# Designing a minibinder against reactive intermediate/imine deaminase

Target, reactive intermediate/imine deaminase: MKYINTDKAPRAVGPYSQAIEAGGFLFCSGQMPIDPATNELKLFDGDAAAQTRLVLSNLKAVLAAASLELTHVVKTTVFLADMNDFTKMNEVYTAEFGTHKPARACVQAARLPKDVRVEIDAIAYKGICSGTL

Starting binder: GHHRRRRPFTEQEVELLEAVVYHLARYAEQYEAGENPEKAAFKMAEYGDIAIRIIARALGKEDELS

Here is the predicted structure of the unmutated complex.
């Protein structure tokens, strides 16, 4: 396994890496709306769309550290504190992924860390062109 | 057929199972500590499914998955 570490994304909290690479896949840790420059949580007064923009910006930074981009993502898991935020999250998500449509689970959790509205993790695949399997 | 073709794990499968063990251990610790236990349980189920599919393929038992 190879561990991914970049200062362009929020530092990992606890004993976990930002992502791990194994078997041609990248397993990205869940991203929260944390500003990577200050490592401060940005709740945006509970605005799920603003939180999703920062969450996906952080995910892109982790992917970039592995020389990947959103088009390499094959699976996302979206955790929402409240499913009523789905449309706000999805407008930003759809704009960022464009025509690329990874498999997605979207799940309400009773509480997310630090009372964030949105957390997203991902699995990416580096593809055959970057090496055999 | 009843002739199952059990085989050793490939190197890719071994690396993937190592990643699964890493994540299962991480989320099991969160679950036991009461840290976001619903999220932890969901993630354990996701990684557990990945492990089961890899293992079933190597054992020649993919038909038993449902």
């Amino acid at each position: 396994m190879k561990y991914i570490n970049t200062d362009k994304a929020p530092r990992a909290v606890g004993p976990y890496s930002q992502a791990i690479e194994a078997g041609g896949f990248l397993f990205c840790s869940g991203q929260m709306p944390i500003d990577p420059a200050t490592n401060e949580l940005k709740l945006f007064d509970g605005d799920a769309a603003a939180q999703t923009r920062l969450v996906l910006s952080n995910l892109k930074a982790v992917l970039a550290a592995a020389s990947l981009e959103l088009t390499h993502v094959v699976k996302t898991t979206v955790f929402l504190a409240d499913m009523n935020d789905f449309t706000k999250m999805n407008e930003v998500y759809t704009a960022e992924f464009g025509t690329h449509k990874p498999a997605r689970a979207c799940v309400q959790a009773a509480r997310l860390p630090k009372d964030v509205r949105v957390e997203i993790d991902a699995i990416a695949y580096k593809g055959i062109c970057s090496g055999t399997l | 057929g009843h002739h199952r073709r059990r085989r050793p794990f490939t190197e890719q499968e071994v690396e993937l199972l190592e990643a699964v063990v890493y994540h299962l251990a991480r989320y099991a610790e969160q679950y036991e500590a009461g840290e976001n236990p619903e999220k932890a349980a969901f993630k354990m189920a996701e990684y557990g499914d990945i492990a089961i599919r890899i293992i079933a393929r190597a054992l020649g038992k993919e038909d038993e998955l449902s």

All structures and binding effects here are a prediction model's presumably reasonable guesses, not measurements.

## The binder's helices and connecting loop

Problem: The template, meaning the best design so far, is initially the starting binder. Does A19F+N36M weaken its predicted binding?

Solution: Yes, greatly. Binder Ala19 rests against target Phe27, while binder Asn36, between the helices, touches target Pro113 and hydrogen-bonds to the Arg111 backbone. Phenylalanine may crowd the first site, and methionine lacks asparagine's amide. The candidate has no reliable pose, so both explanations are inferences.

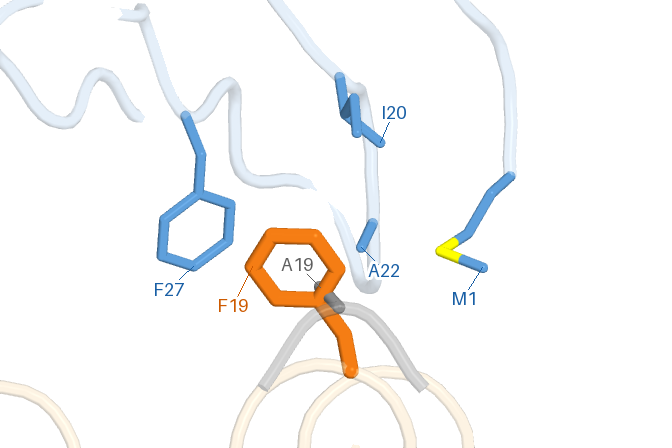
A19F, with the old side chain gray, the new one orange, and target Met1, Ile20, Ala22 and Phe27 blue. The close-ups each come from a single predicted structure, whose polar contacts are dashed; the text goes by what most predictions agree on, which may be fewer bonds.

Problem: What binding outcome is expected for K39E+E46A relative to the template?

Solution: Likely severe impairment. On helix 2, binder Lys39 and Glu46 form salt bridges with target Glu119 and Lys75, respectively. The candidate cannot be placed with confidence, but reversing one charge and deleting the other would presumably break both pairings.

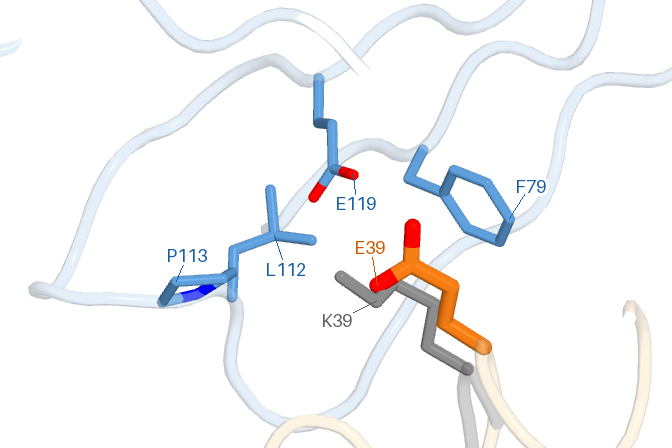
K39E beside target Phe79, Leu112, Pro113 and Glu119.

Problem: Where does E46D+Y47N land relative to the template?

Solution: Far below it in predicted binding, with no dependable pose. Besides pairing with target Lys75, binder Glu46 hydrogen-bonds to target Thr77, and binder Tyr47 lies against target Phe27. Aspartate keeps the charge but may lack the reach, while asparagine gives up an aromatic surface.

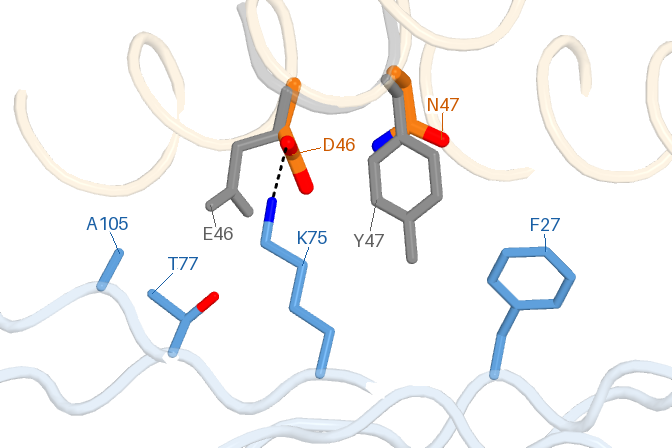
E46D+Y47N near target Phe27, Lys75 and Thr77.

Problem: Is predicted binding preserved, improved or reduced following R26S+E38M?

Solution: Reduced. Binder Arg26 leans on target Tyr16 and hydrogen-bonds to it and to target Ser29, whereas the short serine only grazes target Pro15 and Tyr16. Binder Glu38 hydrogen-bonds to the target's Ala110 backbone, whereas methionine finds no lasting partner. Binder Tyr22 gains a hydrogen bond to target Ser17, apparently too little compensation.

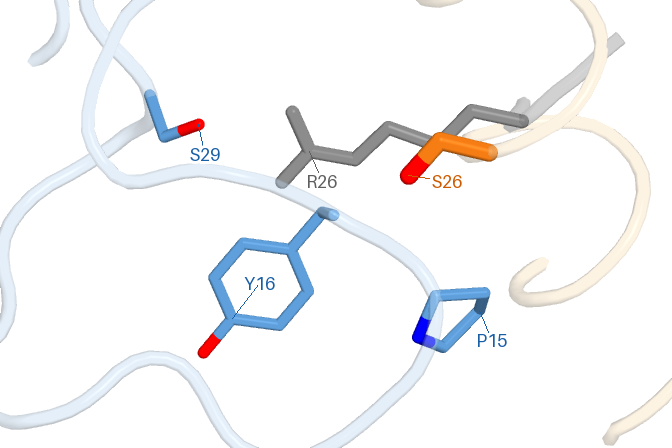
R26S beside target Pro15, Tyr16 and Ser29.

Problem: Does E18L+Y22L+Q30M make a weaker predicted binder?

Solution: Yes, much weaker, and its placement is uncertain. On helix 1, binder Tyr22 contacts target Met1, Tyr3 and Ile20 and hydrogen-bonds to the Ser17 backbone. Leucine offers neither its broad ring nor its hydroxyl. That loss is a plausible cause, although binder Glu18 also touches target Met1, and binder Gln30 brushes target Tyr16.

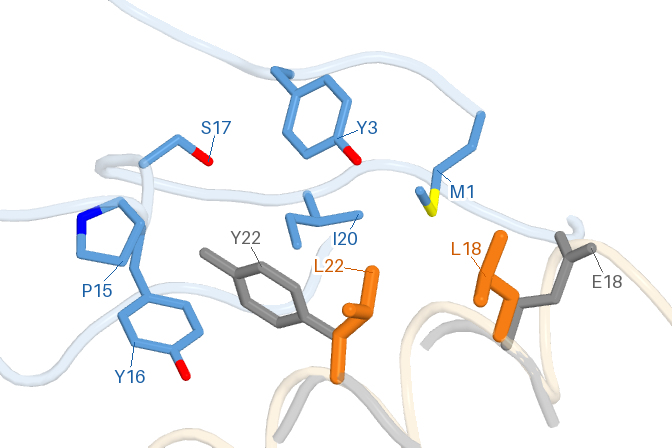
E18L+Y22L among target Met1, Tyr3, Ser17 and Ile20.

## Along the target's strands

Problem: How is E15K+E46R expected to compare with the template?

Solution: It likely binds far less well. Binder Glu15 touches target Ala22 and hydrogen-bonds to the Gly23 backbone, an arrangement lysine may not reproduce. Binder Glu46 sits near the like-charged target Asp121, which might suit arginine, but arginine would also face the positive target Lys75. No trustworthy pose emerges to settle the cause.

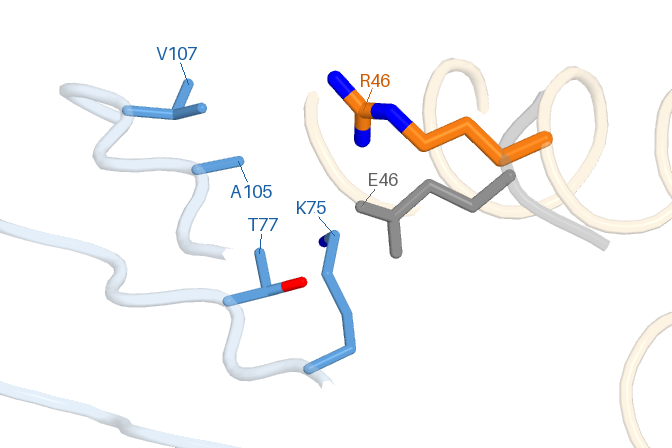
E46R, overlaid on the template's pose, with target Lys75, Thr77, Ala105 and Val107.

Problem: Where does Q12V+K43H fall against the template?

Solution: Far below it in the predictions, without a settled pose. Binder Gln12 hydrogen-bonds to the target's Gly23 backbone, which valine's side chain cannot do. Binder Lys43 lies along target Phe79 and forms a salt bridge with target Asp121. Histidine, shorter and mostly uncharged, probably fills that double role poorly.

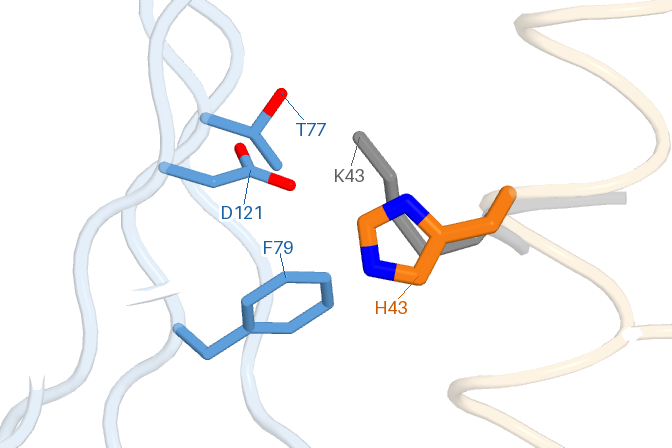
K43H beside target Thr77, Phe79 and Asp121.

Problem: Does L16H+K43G preserve, improve or reduce modelled binding?

Solution: It reduces it sharply. Binder Leu16 nestles against target Gly23, Phe25 and Phe27, where histidine's rigid ring may fit badly. Glycine removes the binder side chain that pairs with target Asp121 and may loosen helix 2. The candidate's own contacts are too uncertain to read.

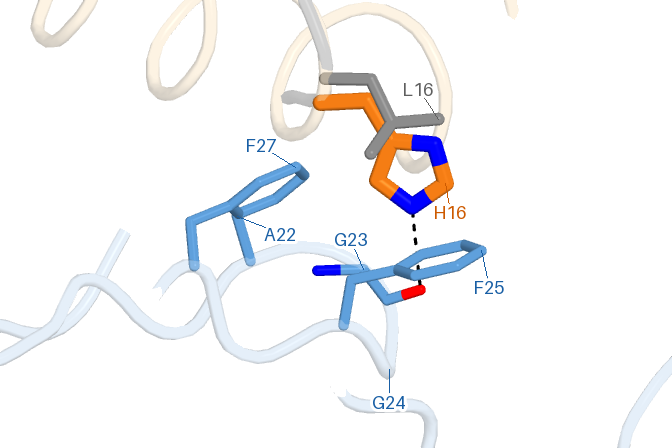
L16H near target Gly23, Phe25 and Phe27.

Problem: Is A19R+R26E+F42N predicted to weaken binding?

Solution: Yes, drastically, leaving no credible pose. Binder Phe42 covers target Thr77, Phe79 and Val107, a largely nonpolar patch that small, polar asparagine should suit poorly. The candidate also puts a bulky charge beside target Phe27 and reverses the charge facing target Tyr16, so the blame cannot be assigned.

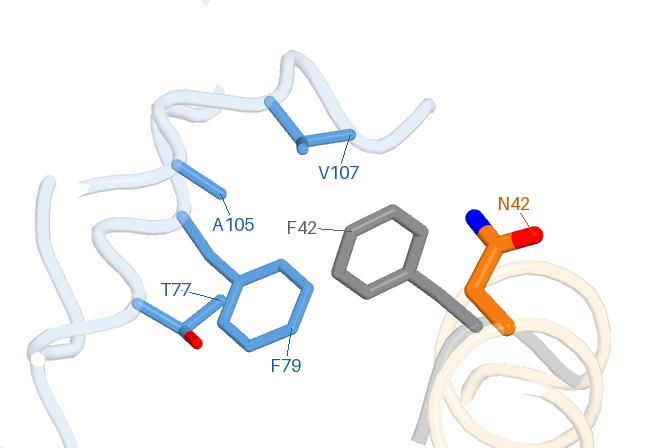
F42N, overlaid on the template's pose, with target Thr77, Phe79 and Val107.

Problem: What is the expected effect of E18L+K39V on binding?

Solution: Likely a large loss. Binder Lys39 lays its long chain on target Phe79 while its charged tip meets target Glu119. Valine is short, neutral and less comfortable in a helix. E18L may also disturb the contact with target Met1, but the model cannot position this candidate reliably.

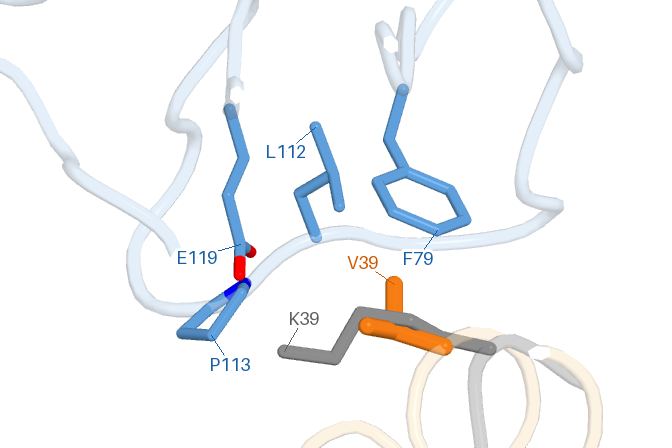
K39V with target Phe79, Leu112, Pro113 and Glu119.

## Around the target's loops

Problem: Where does A25N+E38D land relative to the template?

Solution: Above it in predicted binding, so it becomes the template. Binder position 25 has no persistent target contact before or after. Binder Asp38 only skims target Ala110, losing glutamate's hydrogen bond to that backbone, while binder Phe42 gains contact with target Ala105. These contacts do not clearly explain the improvement.

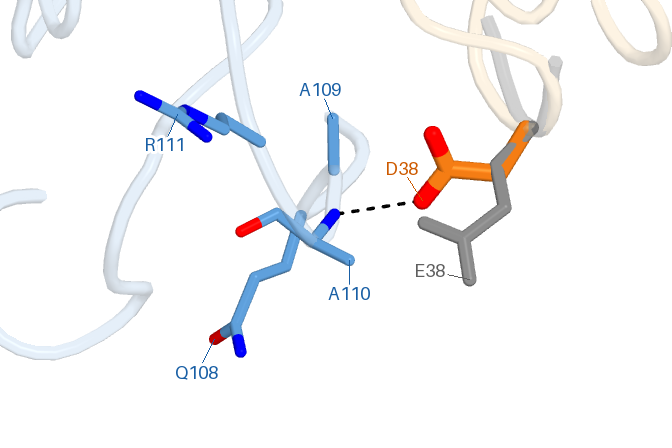
E38D beside target Gln108, Ala109, Ala110 and Arg111.

Problem: Is computed binding preserved, improved or reduced after Q12S+A19L?

Solution: Greatly reduced, with no convincing pose. Serine may be too short to keep binder Gln12's hydrogen bond to target Gly23. Leucine, like phenylalanine and arginine earlier, enlarges binder Ala19 against target Phe27. The pattern suggests limited room there, though each enlargement comes with other substitutions.

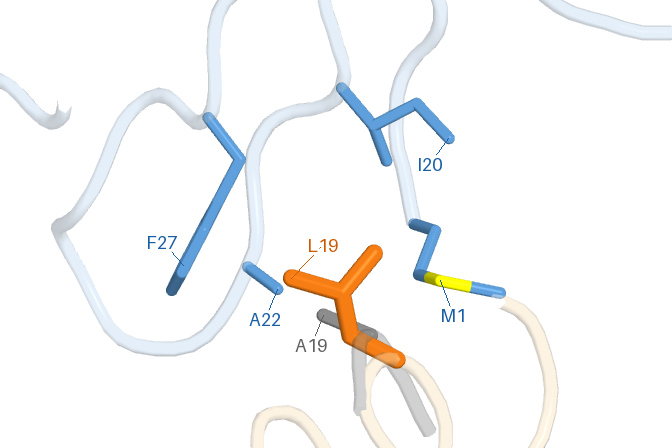
A19L among target Met1, Ile20, Ala22 and Phe27.

Problem: Does E15D+D38L+Y47V weaken predicted binding?

Solution: Yes, by a wide margin. Shortening binder Glu15 could break its hydrogen bond to the target's Gly23 backbone, and valine may not reach target Phe27 as binder Tyr47 does. Leucine also removes the binder's charge near target Ala110. Without a dependable pose, these remain possibilities.

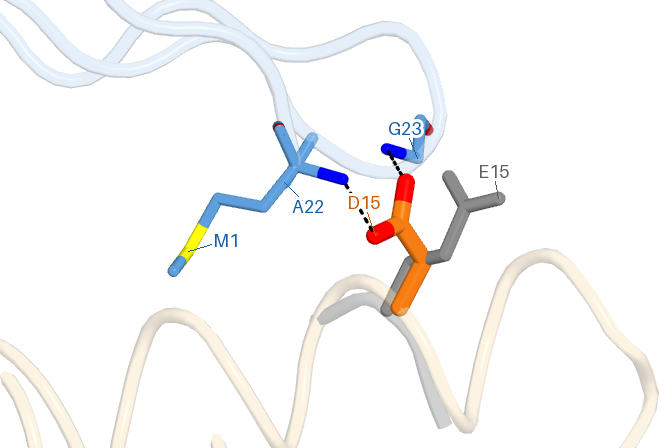
E15D near target Met1, Ala22 and Gly23.

Problem: What binding outcome is expected for R26K+E29D?

Solution: Likely an improvement, and both substitutions join the template. Binder Lys26 keeps arginine's contact with target Tyr16 and its hydrogen bond to target Ser29. Binder Asp29 hydrogen-bonds to target Tyr16, whereas glutamate has no stable partner. The added bond plausibly helps, but neither substitution is tested alone.

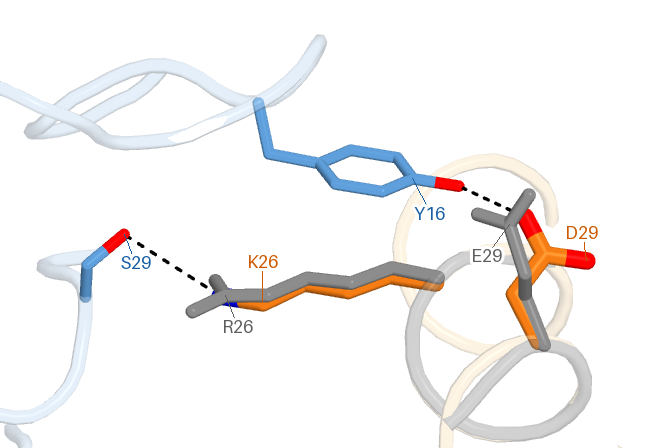
R26K+E29D beside target Tyr16 and Ser29.

Problem: Where does Q12N+A19G stand against the template?

Solution: Far below it in predicted binding. Binder Asn12 retains glutamine's contacts with target Gly23, but binder Gly19 loses target Phe27 and merely brushes target Met1, Ile20 and Ala22. Binder Glu15 and Asp38 also lose packing. Alanine's methyl group may both fill a small space and steady helix 1, although Q12N could contribute to the drop.

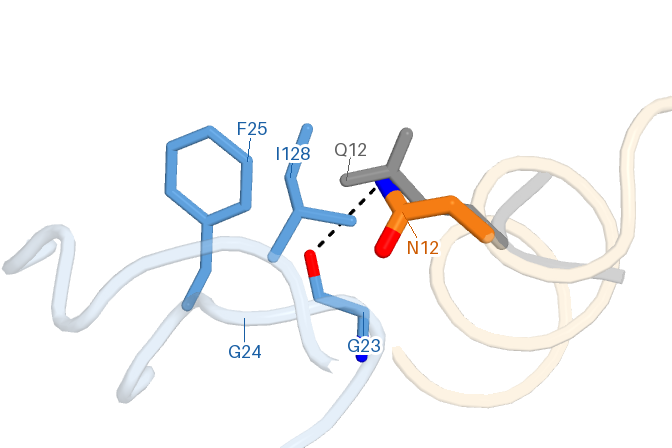
Q12N with target Gly23, Gly24, Phe25 and Ile128.

## Around target Phe79 and Phe27

Problem: Is predicted binding preserved, improved or reduced following D29N+K39E?

Solution: Reduced. Binder Asn29 keeps the hydrogen bond to target Tyr16. Binder Glu39 still touches target Phe79, but exchanges a salt bridge for proximity to the negative target Glu119 and Asp121. Binder Asn36 also lets go of target Arg111 and Pro113. Charge repulsion is the likeliest explanation, consistent with the earlier candidates lacking Lys39.

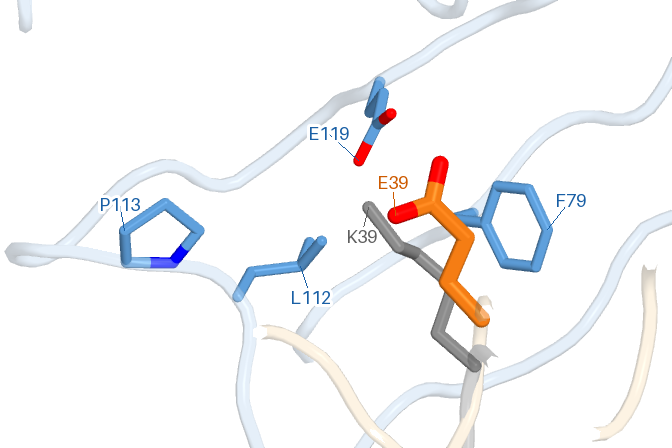
K39E near target Phe79, Pro113 and Glu119.

Problem: Does E15R+Y47P make a weaker predicted binder?

Solution: Yes, far weaker, and no reliable placement is found. Arginine reverses the binder's charge beside target Ala22 and Gly23. Proline removes the binder ring that meets target Phe27 and, lacking a backbone amide hydrogen, probably distorts helix 2.

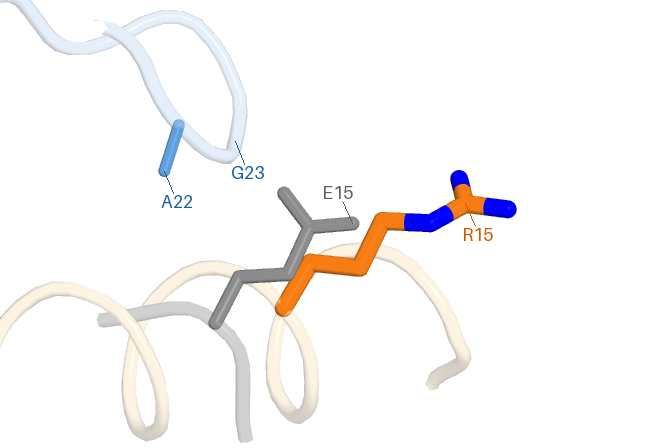
E15R beside target Ala22 and Gly23.

Problem: How is L16R+H23F+L65V expected to compare with the template?

Solution: It likely binds better, and becomes the template. Binder Arg16 gives up leucine's contact with target Phe27, but stays against target Gly23 and Phe25 and hydrogen-bonds to the backbones of target Gly23 and Thr132. Binder Gln12 loses its own bond to that glycine.

Binder Phe23 keeps histidine's contacts with target Ile20 and Phe27 and adds target Cys28, suggesting that a nonpolar ring suits this patch. Binder position 65 makes no sustained contact with either side chain. Both the new hydrogen bonds and the added packing may help, but their shares cannot be separated.

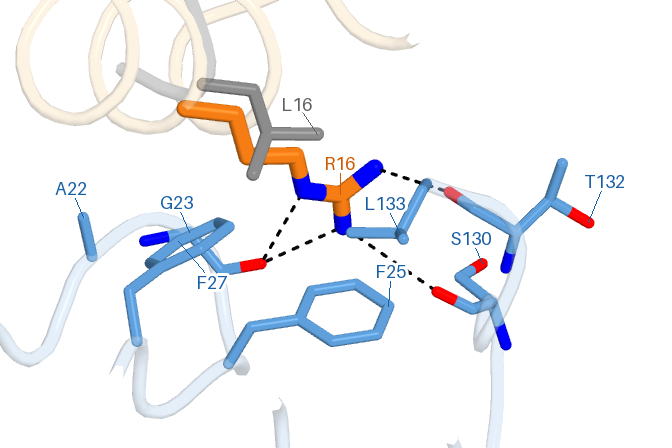
L16R among target Gly23, Phe25, Phe27 and Thr132.

Problem: Where does D29Q+F42R land relative to the template?

Solution: Far below it in modelled binding. Binder Gln29 still hydrogen-bonds to target Tyr16. Binder Arg42 retains target Phe79 but loses target Thr77 and Val107, and binder Phe23, Asp38 and Glu46 also shed some packing. As with F42N, losing the aromatic cover on this patch is a plausible cause.

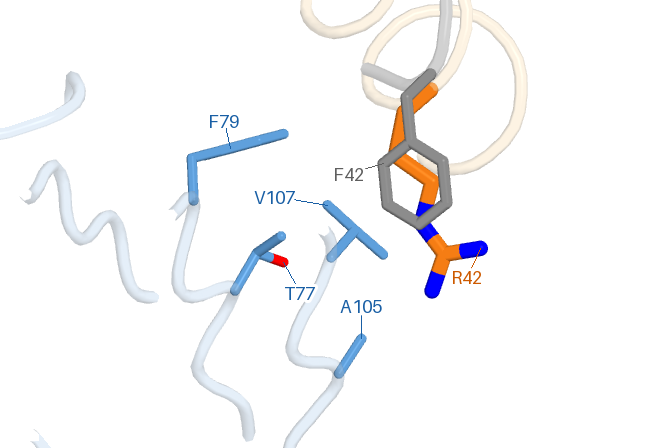
F42R beside target Thr77, Phe79, Ala105 and Val107.

## The whole interface

The best design carries L16R+H23F+A25N+R26K+E29D+E38D+L65V. It is predicted to bind far better than the starting binder, with a confidently modelled interface.

Final binder: GHHRRRRPFTEQEVERLEAVVYFLNKYADQYEAGENPDKAAFKMAEYGDIAIRIIARALGKEDEVS

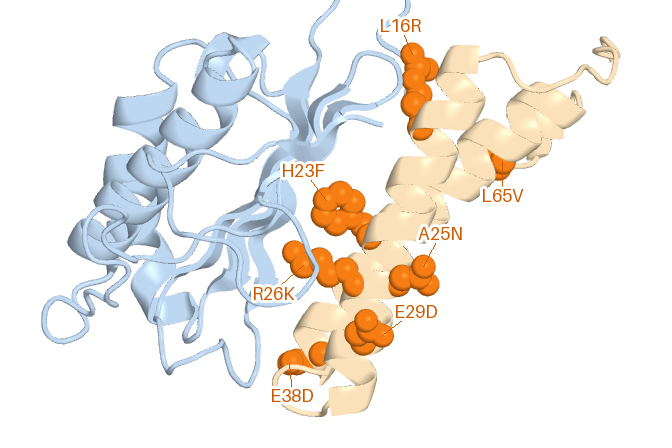
The final complex, with the target pale blue, the binder pale orange, and side chains that differ from the start as orange spheres.

On binder helix 1, the predictions favor alanine at 19 against target Phe27, tyrosine at 22 and phenylalanine at 23 around target Ile20, and lysine at 26 with aspartate at 29 beside target Tyr16. Binder Glu15 and Arg16 supply hydrogen bonds to the target's Gly23 backbone. Binder Asn36 does the same at target Arg111, as does binder Asp38 at target Ala110 in the final model.

On helix 2, they favor aromatic rings at binder 42, over target Thr77, Phe79 and Val107, and at binder 47, against target Phe27. They also favor complementary charges, with binder Lys39, Lys43 and Glu46 facing target Glu119, Asp121 and Lys75, respectively.

Because every candidate combines substitutions, each preference is an inference. Taken together, the predictions argue against removing or reversing those paired charges, stripping away the aromatic rings, enlarging binder position 19, or putting glycine or proline into the contacting helices.